Designing a nanobody against a DUF6932 family protein

A glutamate projects from a helix of our target, a DUF6932 family protein from Halomonadaceae, and meets the backbone of a nanobody loop. Around it, acidic side chains border a hydrophobic patch. All structures and outcomes here are computed, and none of the estimated effects on binding has been tested in the lab.

Target sequence: MNISEFELTYVKNAHRLALFEAFLKFVEKADEYLHPYQLAVYGSFITNKPSPGDIDVILQGFVRKDKWDEYSPSILRLDGPIHVKPFITMSMDDVYHLKPIDNVIKNFSNTEENKLRYFDIASYVQITF

Starting nanobody: QVQLQESGGGTVQPGGSLKLSCSAAPENTRSIYNMGWFRQAPGQEREFVAGIRRYIARTYYADSVKGRFTISRDNAMNAVYLQMNSVKAEDTAVYYCAAAVGFSSLGSEDGEYYWGQGTQVTVSS

Modelled complex:
């Protein structure tokens, strides 16, 4: 689903629009530091809940070589309504391969905390750019 | 399609100042993440000048204009501006407003852009 289709589908009220604009700010920051990257949205924002508390994001990407000196994990760990599970790599290689998003979700789902919560991320939306 | 409209070009003396403006159509503003300026002198390739991101508002410049040019934006007016100070003869060019397709930074090799029609800046004594 592209970003415009995602907006039309899920941004149905003023509360959700405020979250979505915070999400766009997050994506702009991710794009500044990462190439290639992919992301998926999960949790209550992709449901019919009128006032979700946040947007939950799975982000996989490679740090741009010209950003290695600036990059730290805290750059993408934003305080606020965007909750990110990052899978970020710094690689010397010129060719990058993003893992299928389902494999990234498996790694997230296998944490001890997620197992204890009966957590199911089978419902997610991958956003294409 | 994104529509961009430039204004503010003209003739300026060396060491002088000029301000360029570019506006985007209101219905397209949320989908425009990177805007800025390129320029092209006669017989030269088009080159990146300055860019600004929409939401984080980060500015970035070609080395040839750092410290002399300032890019800014007005979110309410859906506009970006290029303040050109301490202009030099080598700044003479057609200046193009540009908007990147998607989130790409301006000047990336595989970037795709929407373009304005261009505005002439001439630096002459």
């Amino acid at each position: 689903m592209n970003i415009s289709e995602f907006e039309l589908t899920y941004v149905k009220n003023a509360h959700r629009l405020a979250l979505f604009e915070a999400f766009l700010k997050f994506v702009e920051k991710a794009d500044e530091y990462l190439h290639p990257y992919q992301l998926a949205v999960y949790g209550s924002f992709i449901t019919n809940k009128p006032s979700p508390g946040d947007i939950d994001v799975i982000l996989q990407g490679f740090v741009r070589k010209d950003k290695w000196d600036e990059y730290s994990p805290s750059i993408l760990r934003l305080d606020g309504p965007i909750h990110v599970k990052p899978f970020i790599t710094m690689s010397m290689d010129d060719v990058y391969h993003l893992k299928p998003i389902d494999n990234v979700i498996k790694n997230f789902s296998n944490t001890e905390e997620n197992k204890l919560r009966y957590f199911d991320i089978a419902s997610y939306v991958q956003i294409t750019f | 399609q994104v529509q961009l409209q430039e204004s503010g070009g003209g003739t300026v003396q060396p060491g002088g100042s000029l301000k360029l403006s570019c506006s985007a159509a209101p219905e397209n503003t949320r989908s425009i993440y990177n805007m800025g300026w390129f320029r092209q002198a006669p017989g030269q390739e088009r080159e990146f000048v300055a860019g600004i991101r929409r939401y984080i508002a980060r500015t970035y410049y070609a080395d040839s204009v750092k410290g002399r040019f300032t890019i800014s934006r007005d979110n309410a007016m859906n506009a970006v501006y290029l303040q050109m100070n301490s202009v030099k003869a080598e700044d003479t060019a057609v200046y193009y407003c540009a908007a990147a397709v998607g989130f790409s930074s301006l000047g990336s090799e595989d970037g795709e852009y929407y373009w304005g029609q261009g505005t002439q800046v001439t630096v002459s004594s």

Numbering runs sequentially along each chain, without an antibody numbering scheme. That glutamate is target E28, and it hydrogen bonds with the backbone of binder R54, Y55 and I56 in CDR2. CDR1 lies by target L24, while CDR3 reaches toward V27 and F129. Every edit is made on the binder, starting from the best design so far.

Variant 1. The binder bearing Y33I + F103T is predicted to engage the target far less tightly than the starting design does. Binder Y33, in CDR1, rests on target L24, and F103, in CDR3, covers V27, E28, D31 and F129. With both rings replaced by short branched side chains, the model finds no reliable pose. Lost packing is a likely cause, but this pair cannot tell us which edit costs more.

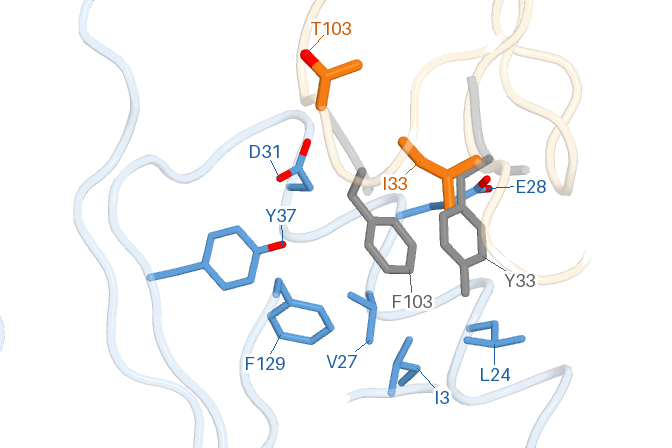
Y33I + F103T overlaid on the earlier pose near target L24, V27 and F129, with old side chains gray, new ones orange and target residues blue. Each close-up shows one of several predicted models, with close polar atoms joined by dashes; the description keeps to bonds found in a majority of the models.

Variant 2. Predicted binding under R53H is impaired. Binder R53, in CDR2, forms a salt bridge with target D31. Histidine is shorter and mostly uncharged at neutral pH, so it probably cannot stand in, and the variant's placement becomes uncertain.

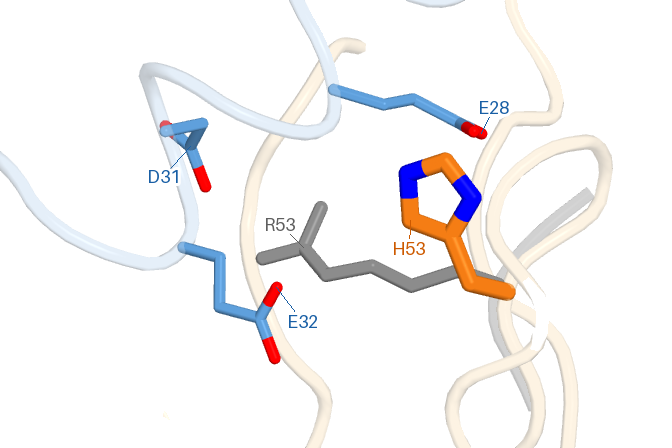
R53H overlaid on the earlier pose, beside target E28, D31 and E32.

Variant 3. The way I see it, Y55V is a predicted loss for binding. Binder Y55 lies along the helix against target L24, K25 and E28, and its backbone bonds to E28. Valine has the same backbone atoms but much less surface to lay against those side chains, which may be why no convincing pose emerges.

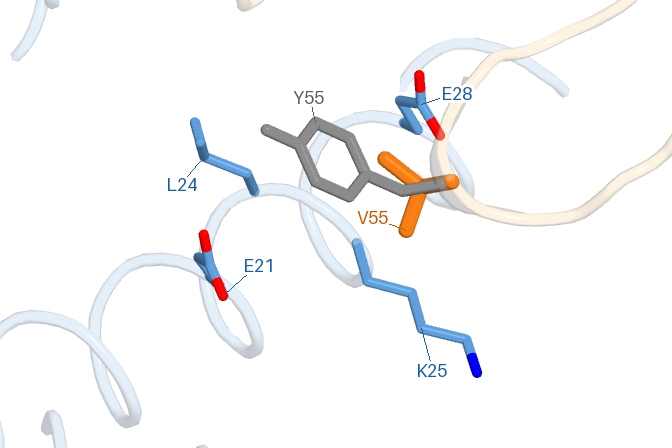
Y55V overlaid on the earlier pose, beside target L24, K25 and E28.

Variant 4. The binder bearing F103T alone is expected to hold the target less tightly than the best design so far, and it docks ambiguously. Small, polar threonine seems a poor cover for target V27 and F129. The drop is milder than in variant 1, suggesting that Y33I added its own damage there.

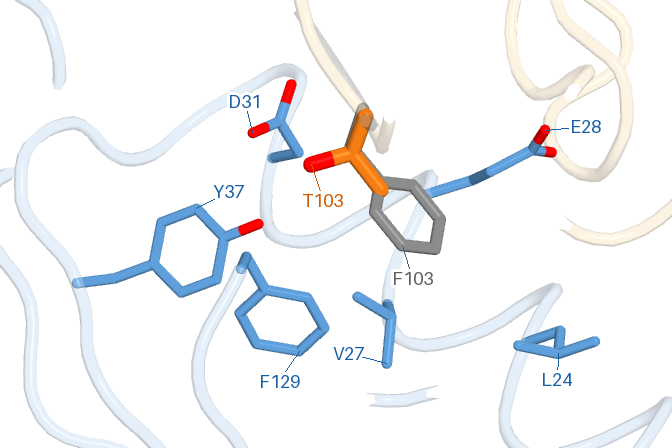
F103T overlaid on the earlier pose, beside target V27, E28, D31 and F129.

Variant 5. Modelled binding under R58S is preserved. Binder R58, in CDR2, leans on target E32 and forms a salt bridge with it, whereas serine only grazes that residue. An exposed ion pair can be worth little, because water already accommodates both charges well. With nothing gained, the edit is not kept.

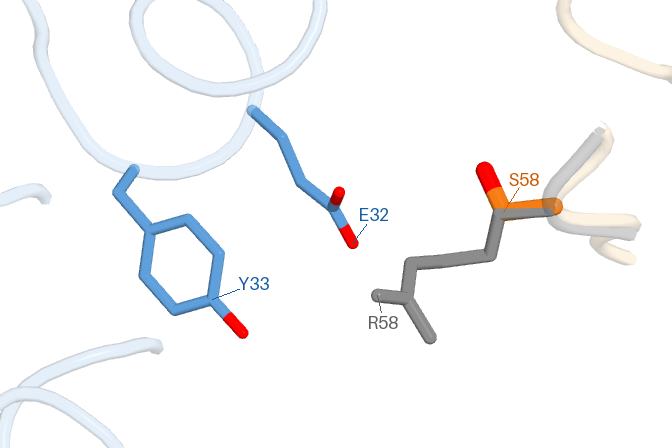
R58S beside the target's E32 and Y33.

Variant 6. I read Y55F + S105A as a non-event for predicted binding. Binder F55 keeps the tyrosine's packing on target L24, K25 and E28, along with the backbone bond. In CDR3, A105 brushes target D31 just as serine did, and binder F103 picks up contact with L24. The tyrosine hydroxyl looks dispensable, but neither edit is carried forward.

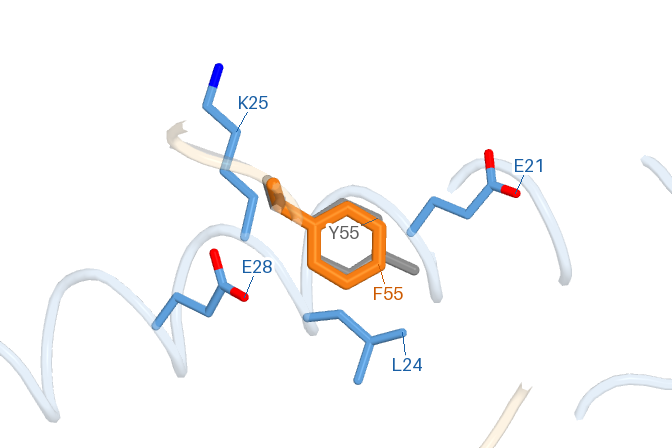
Y55F beside target E21, L24, K25 and E28.

Variant 7. With R30F, the binder is predicted to engage the target far less tightly than the best design so far does. Binder R30, in CDR1, forms salt bridges with target E7 and E21 while resting against L24. Phenylalanine offers hydrophobic surface but no charge, and the model cannot place the variant with confidence. A rigid ring probably fits badly among these carboxylates.

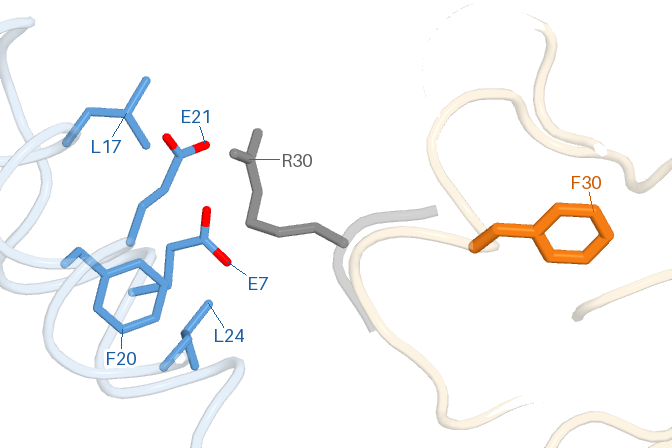
R30F overlaid on the earlier pose, among target E7, L17, F20, E21 and L24.

Variant 8. Computed binding under R53Y + I56V is impaired, with no dependable pose. Tyrosine removes the charge that paired with target D31. Valine trims binder I56, which sits against target K25 and bonds to E28 through its backbone. Either change could be responsible.

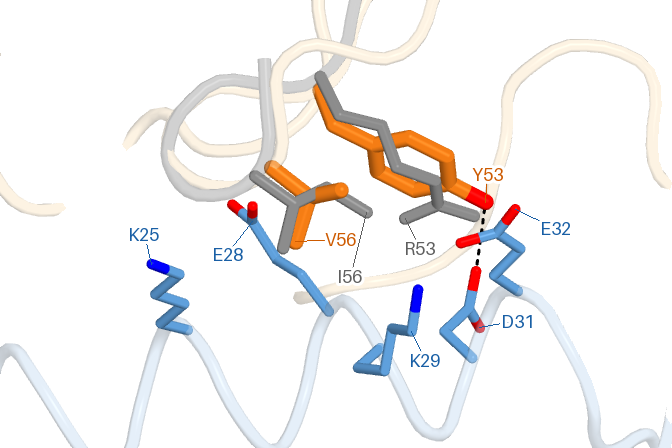
R53Y + I56V near target K25, E28, D31 and E32.

Variant 9. R53M, to my eye, is a loss for predicted binding. Methionine is long and flexible like arginine, yet it cannot form the salt bridge with target D31, and the docking is again uncertain. Taken with the histidine result, this suggests that the position needs positive charge as well as reach.

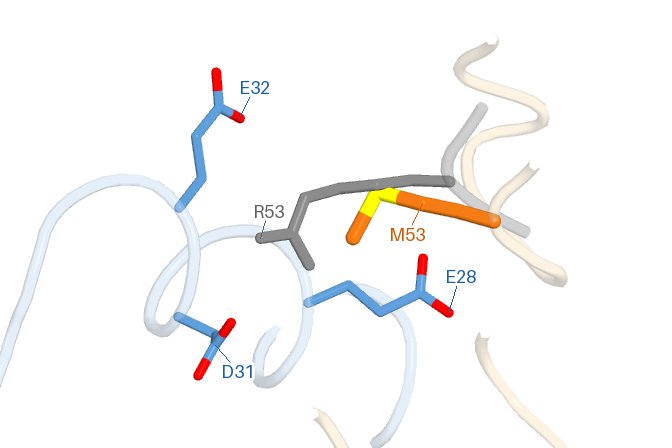
R53M beside target E28, D31 and E32.

Variant 10. The binder bearing R54N + F103L is expected to engage the target much more weakly than the best design so far. Binder R54 bonds to target E28 through its backbone, so asparagine could in principle do the same, though it removes a positive charge near an acidic surface. Leucine offers V27 and F129 less area than the ring did. No trustworthy pose remains, and the blame cannot be divided.

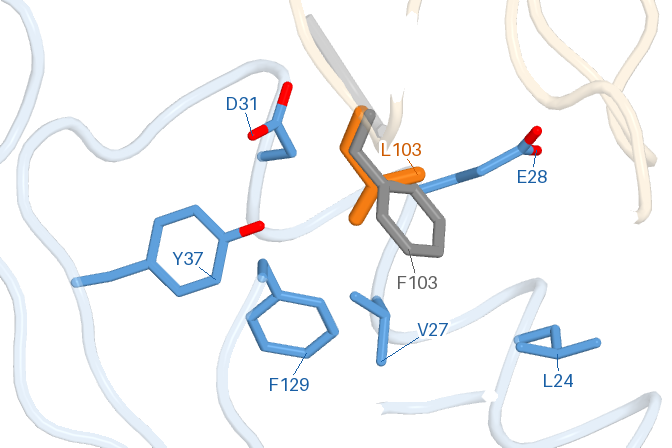
F103L overlaid on the earlier pose, beside target V27, E28, D31 and F129.

Variant 11. Under R30S, predicted binding is impaired. Serine is too short and lacks the charge to replace arginine's bridges to target E7 and E21, and the model settles on no clear pose. The loss is smaller than with phenylalanine, perhaps because a small polar residue avoids crowding the site.

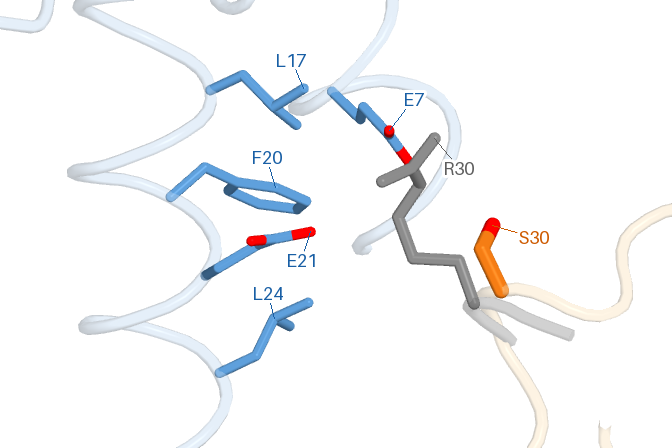
R30S overlaid on the earlier pose, near target E7, E21 and L24.

Variant 12. As I see it, Y33L + Y55L is a predicted loss for binding. Both binder tyrosines touch target L24, and Y55 also lines K25 and E28. The leucines leave the pose unresolved, hinting that hydrophobicity alone cannot replace a broad, flat ring at one or both positions.

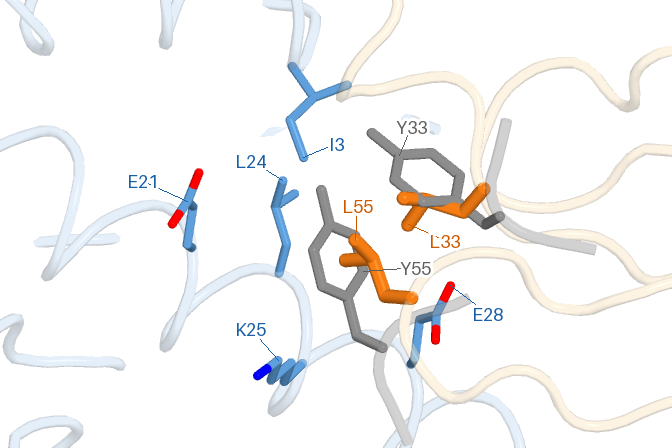
Y33L + Y55L near target I3, L24, K25 and E28.

Variant 13. The binder bearing Y33L + R53V is predicted to grip the target far less tightly than the best design so far does. It gives up both the ring on target L24 and the charge facing D31, and no credible pose is found. The loss exceeds those of the single edits at binder position 53, though valine was not tried alone.

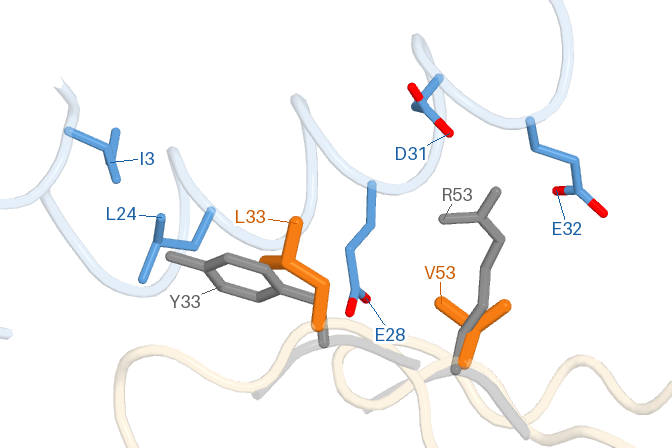
Y33L + R53V overlaid on the earlier pose, near target I3, L24, D31 and E32.

Variant 14. Modelled binding under R30N is impaired, and the binder's position is left in doubt. Asparagine can donate hydrogen bonds, but it is neutral and much shorter than arginine. Aromatic, small and amide replacements have now each fallen short, which points to a need for a long cation facing target E7 and E21.

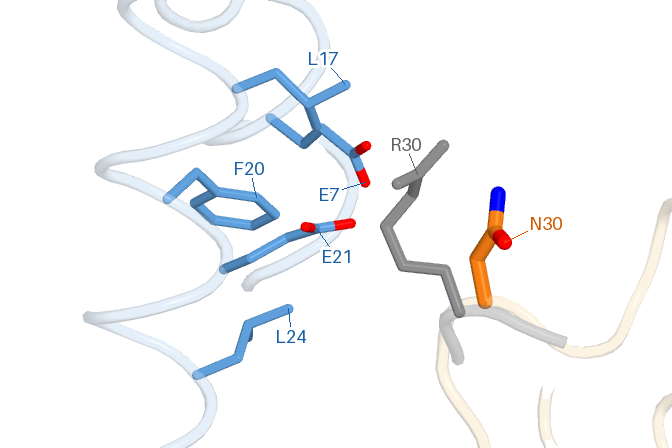
R30N overlaid on the earlier pose, near target E7, E21 and L24.

Variant 15. I count I56L as a loss for predicted binding. Leucine merely moves the side chain's branch point, yet no firm pose survives. Isoleucine's shape may suit target K25, or help position the binder backbone against E28, but the contacts do not settle the matter.

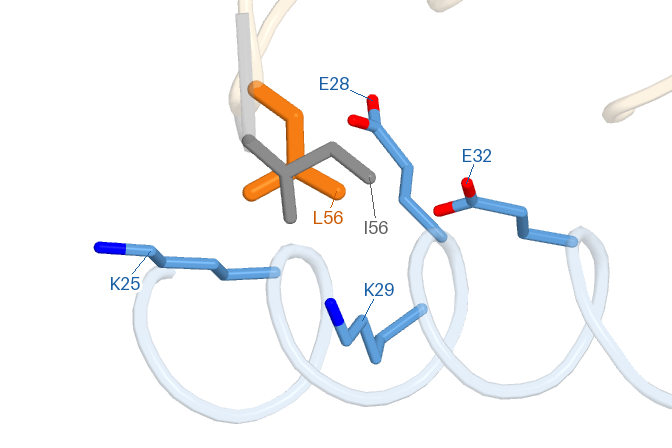
I56L beside target K25, E28, K29 and E32.

Variant 16. The binder bearing S105R is predicted to engage the target more tightly than the best design so far does. Where serine only skimmed target D31, arginine reaches a salt bridge with target D66. Binder R53 gains a salt bridge with E32, and binder Y60 a hydrogen bond to it. These gains apparently outweigh the like charges brought together, binder R105 near target R64 and binder R58 near target K67. The edit is carried forward.

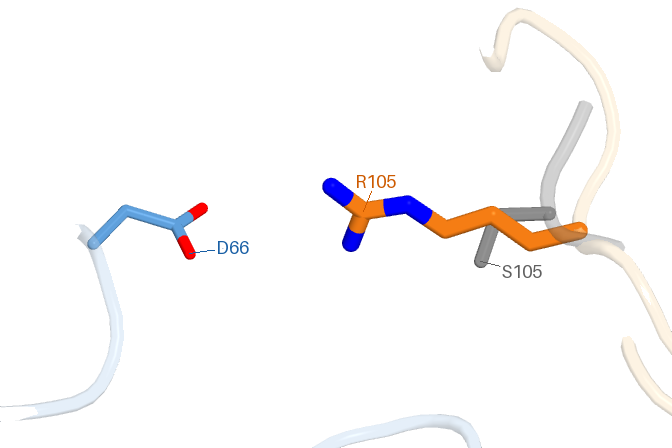
S105R beside target D66.

Variant 17. Predicted binding under R58K + G102S, added on top of S105R, is improved. Binder K58 only grazes target E32, giving up arginine's salt bridge but also its closeness to target K67. In CDR3, neither glycine nor serine at 102 makes lasting contact with the target. Binder Y60 lets go of E32, and R105 now lies near K67, so the contacts do not readily explain the gain. Serine might stiffen the loop, but neither edit was tested alone. Both are kept.

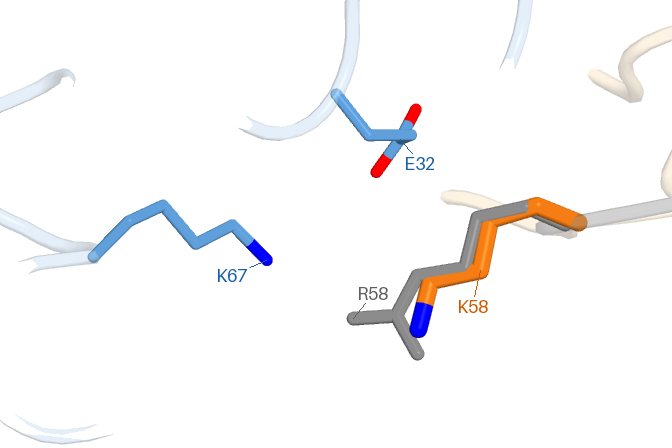
R58K beside target E32 and K67.

The best design overall carries R58K + G102S + S105R. It is predicted to bind far better than the start, with moderate confidence in the modelled interface. Binder R105 now pairs with target E32 instead of D66, so its exact partner is uncertain.

Final nanobody: QVQLQESGGGTVQPGGSLKLSCSAAPENTRSIYNMGWFRQAPGQEREFVAGIRRYIAKTYYADSVKGRFTISRDNAMNAVYLQMNSVKAEDTAVYYCAAAVSFSRLGSEDGEYYWGQGTQVTVSS

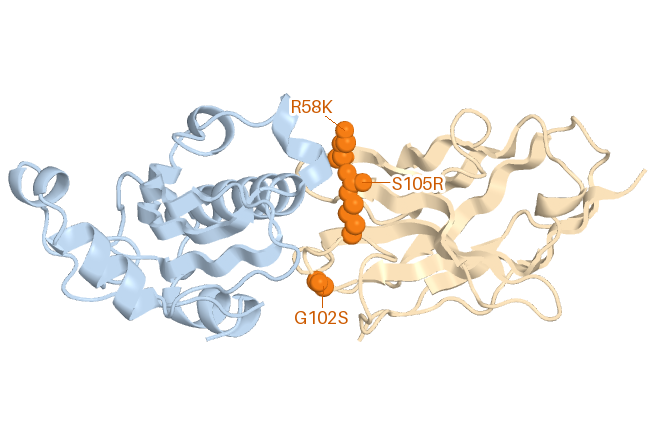
The final complex, with the target pale blue, the binder pale orange and the side chains that differ from the start as orange spheres.

So what does this target want? The predictions favor long, positive side chains facing its acidic residues. In the final model, binder R30 pairs with target E7 while lying against L17, F20 and L24, R53 pairs with D31 and E32, and R105 adds another charge by E32. Position 58 is more forgiving, and its salt bridge appears expendable.

Between those charges, the predictions favor aromatic rings. Binder F103 covers target L24, V27 and F129, and tyrosine or phenylalanine at 55 lies along L24, K25 and E28. Binder Y33, on target I3 and L24, also looks worth keeping, although it was only edited in pairs. The backbone of binder residues 54 to 56 should stay against target E28, with isoleucine preferred over leucine at 56.

The predictions argue against neutral residues at binder positions 30 and 53, and against swapping the rings for smaller side chains. When adding positive charge, keep an eye on target R64 and K67, which border the acidic patch.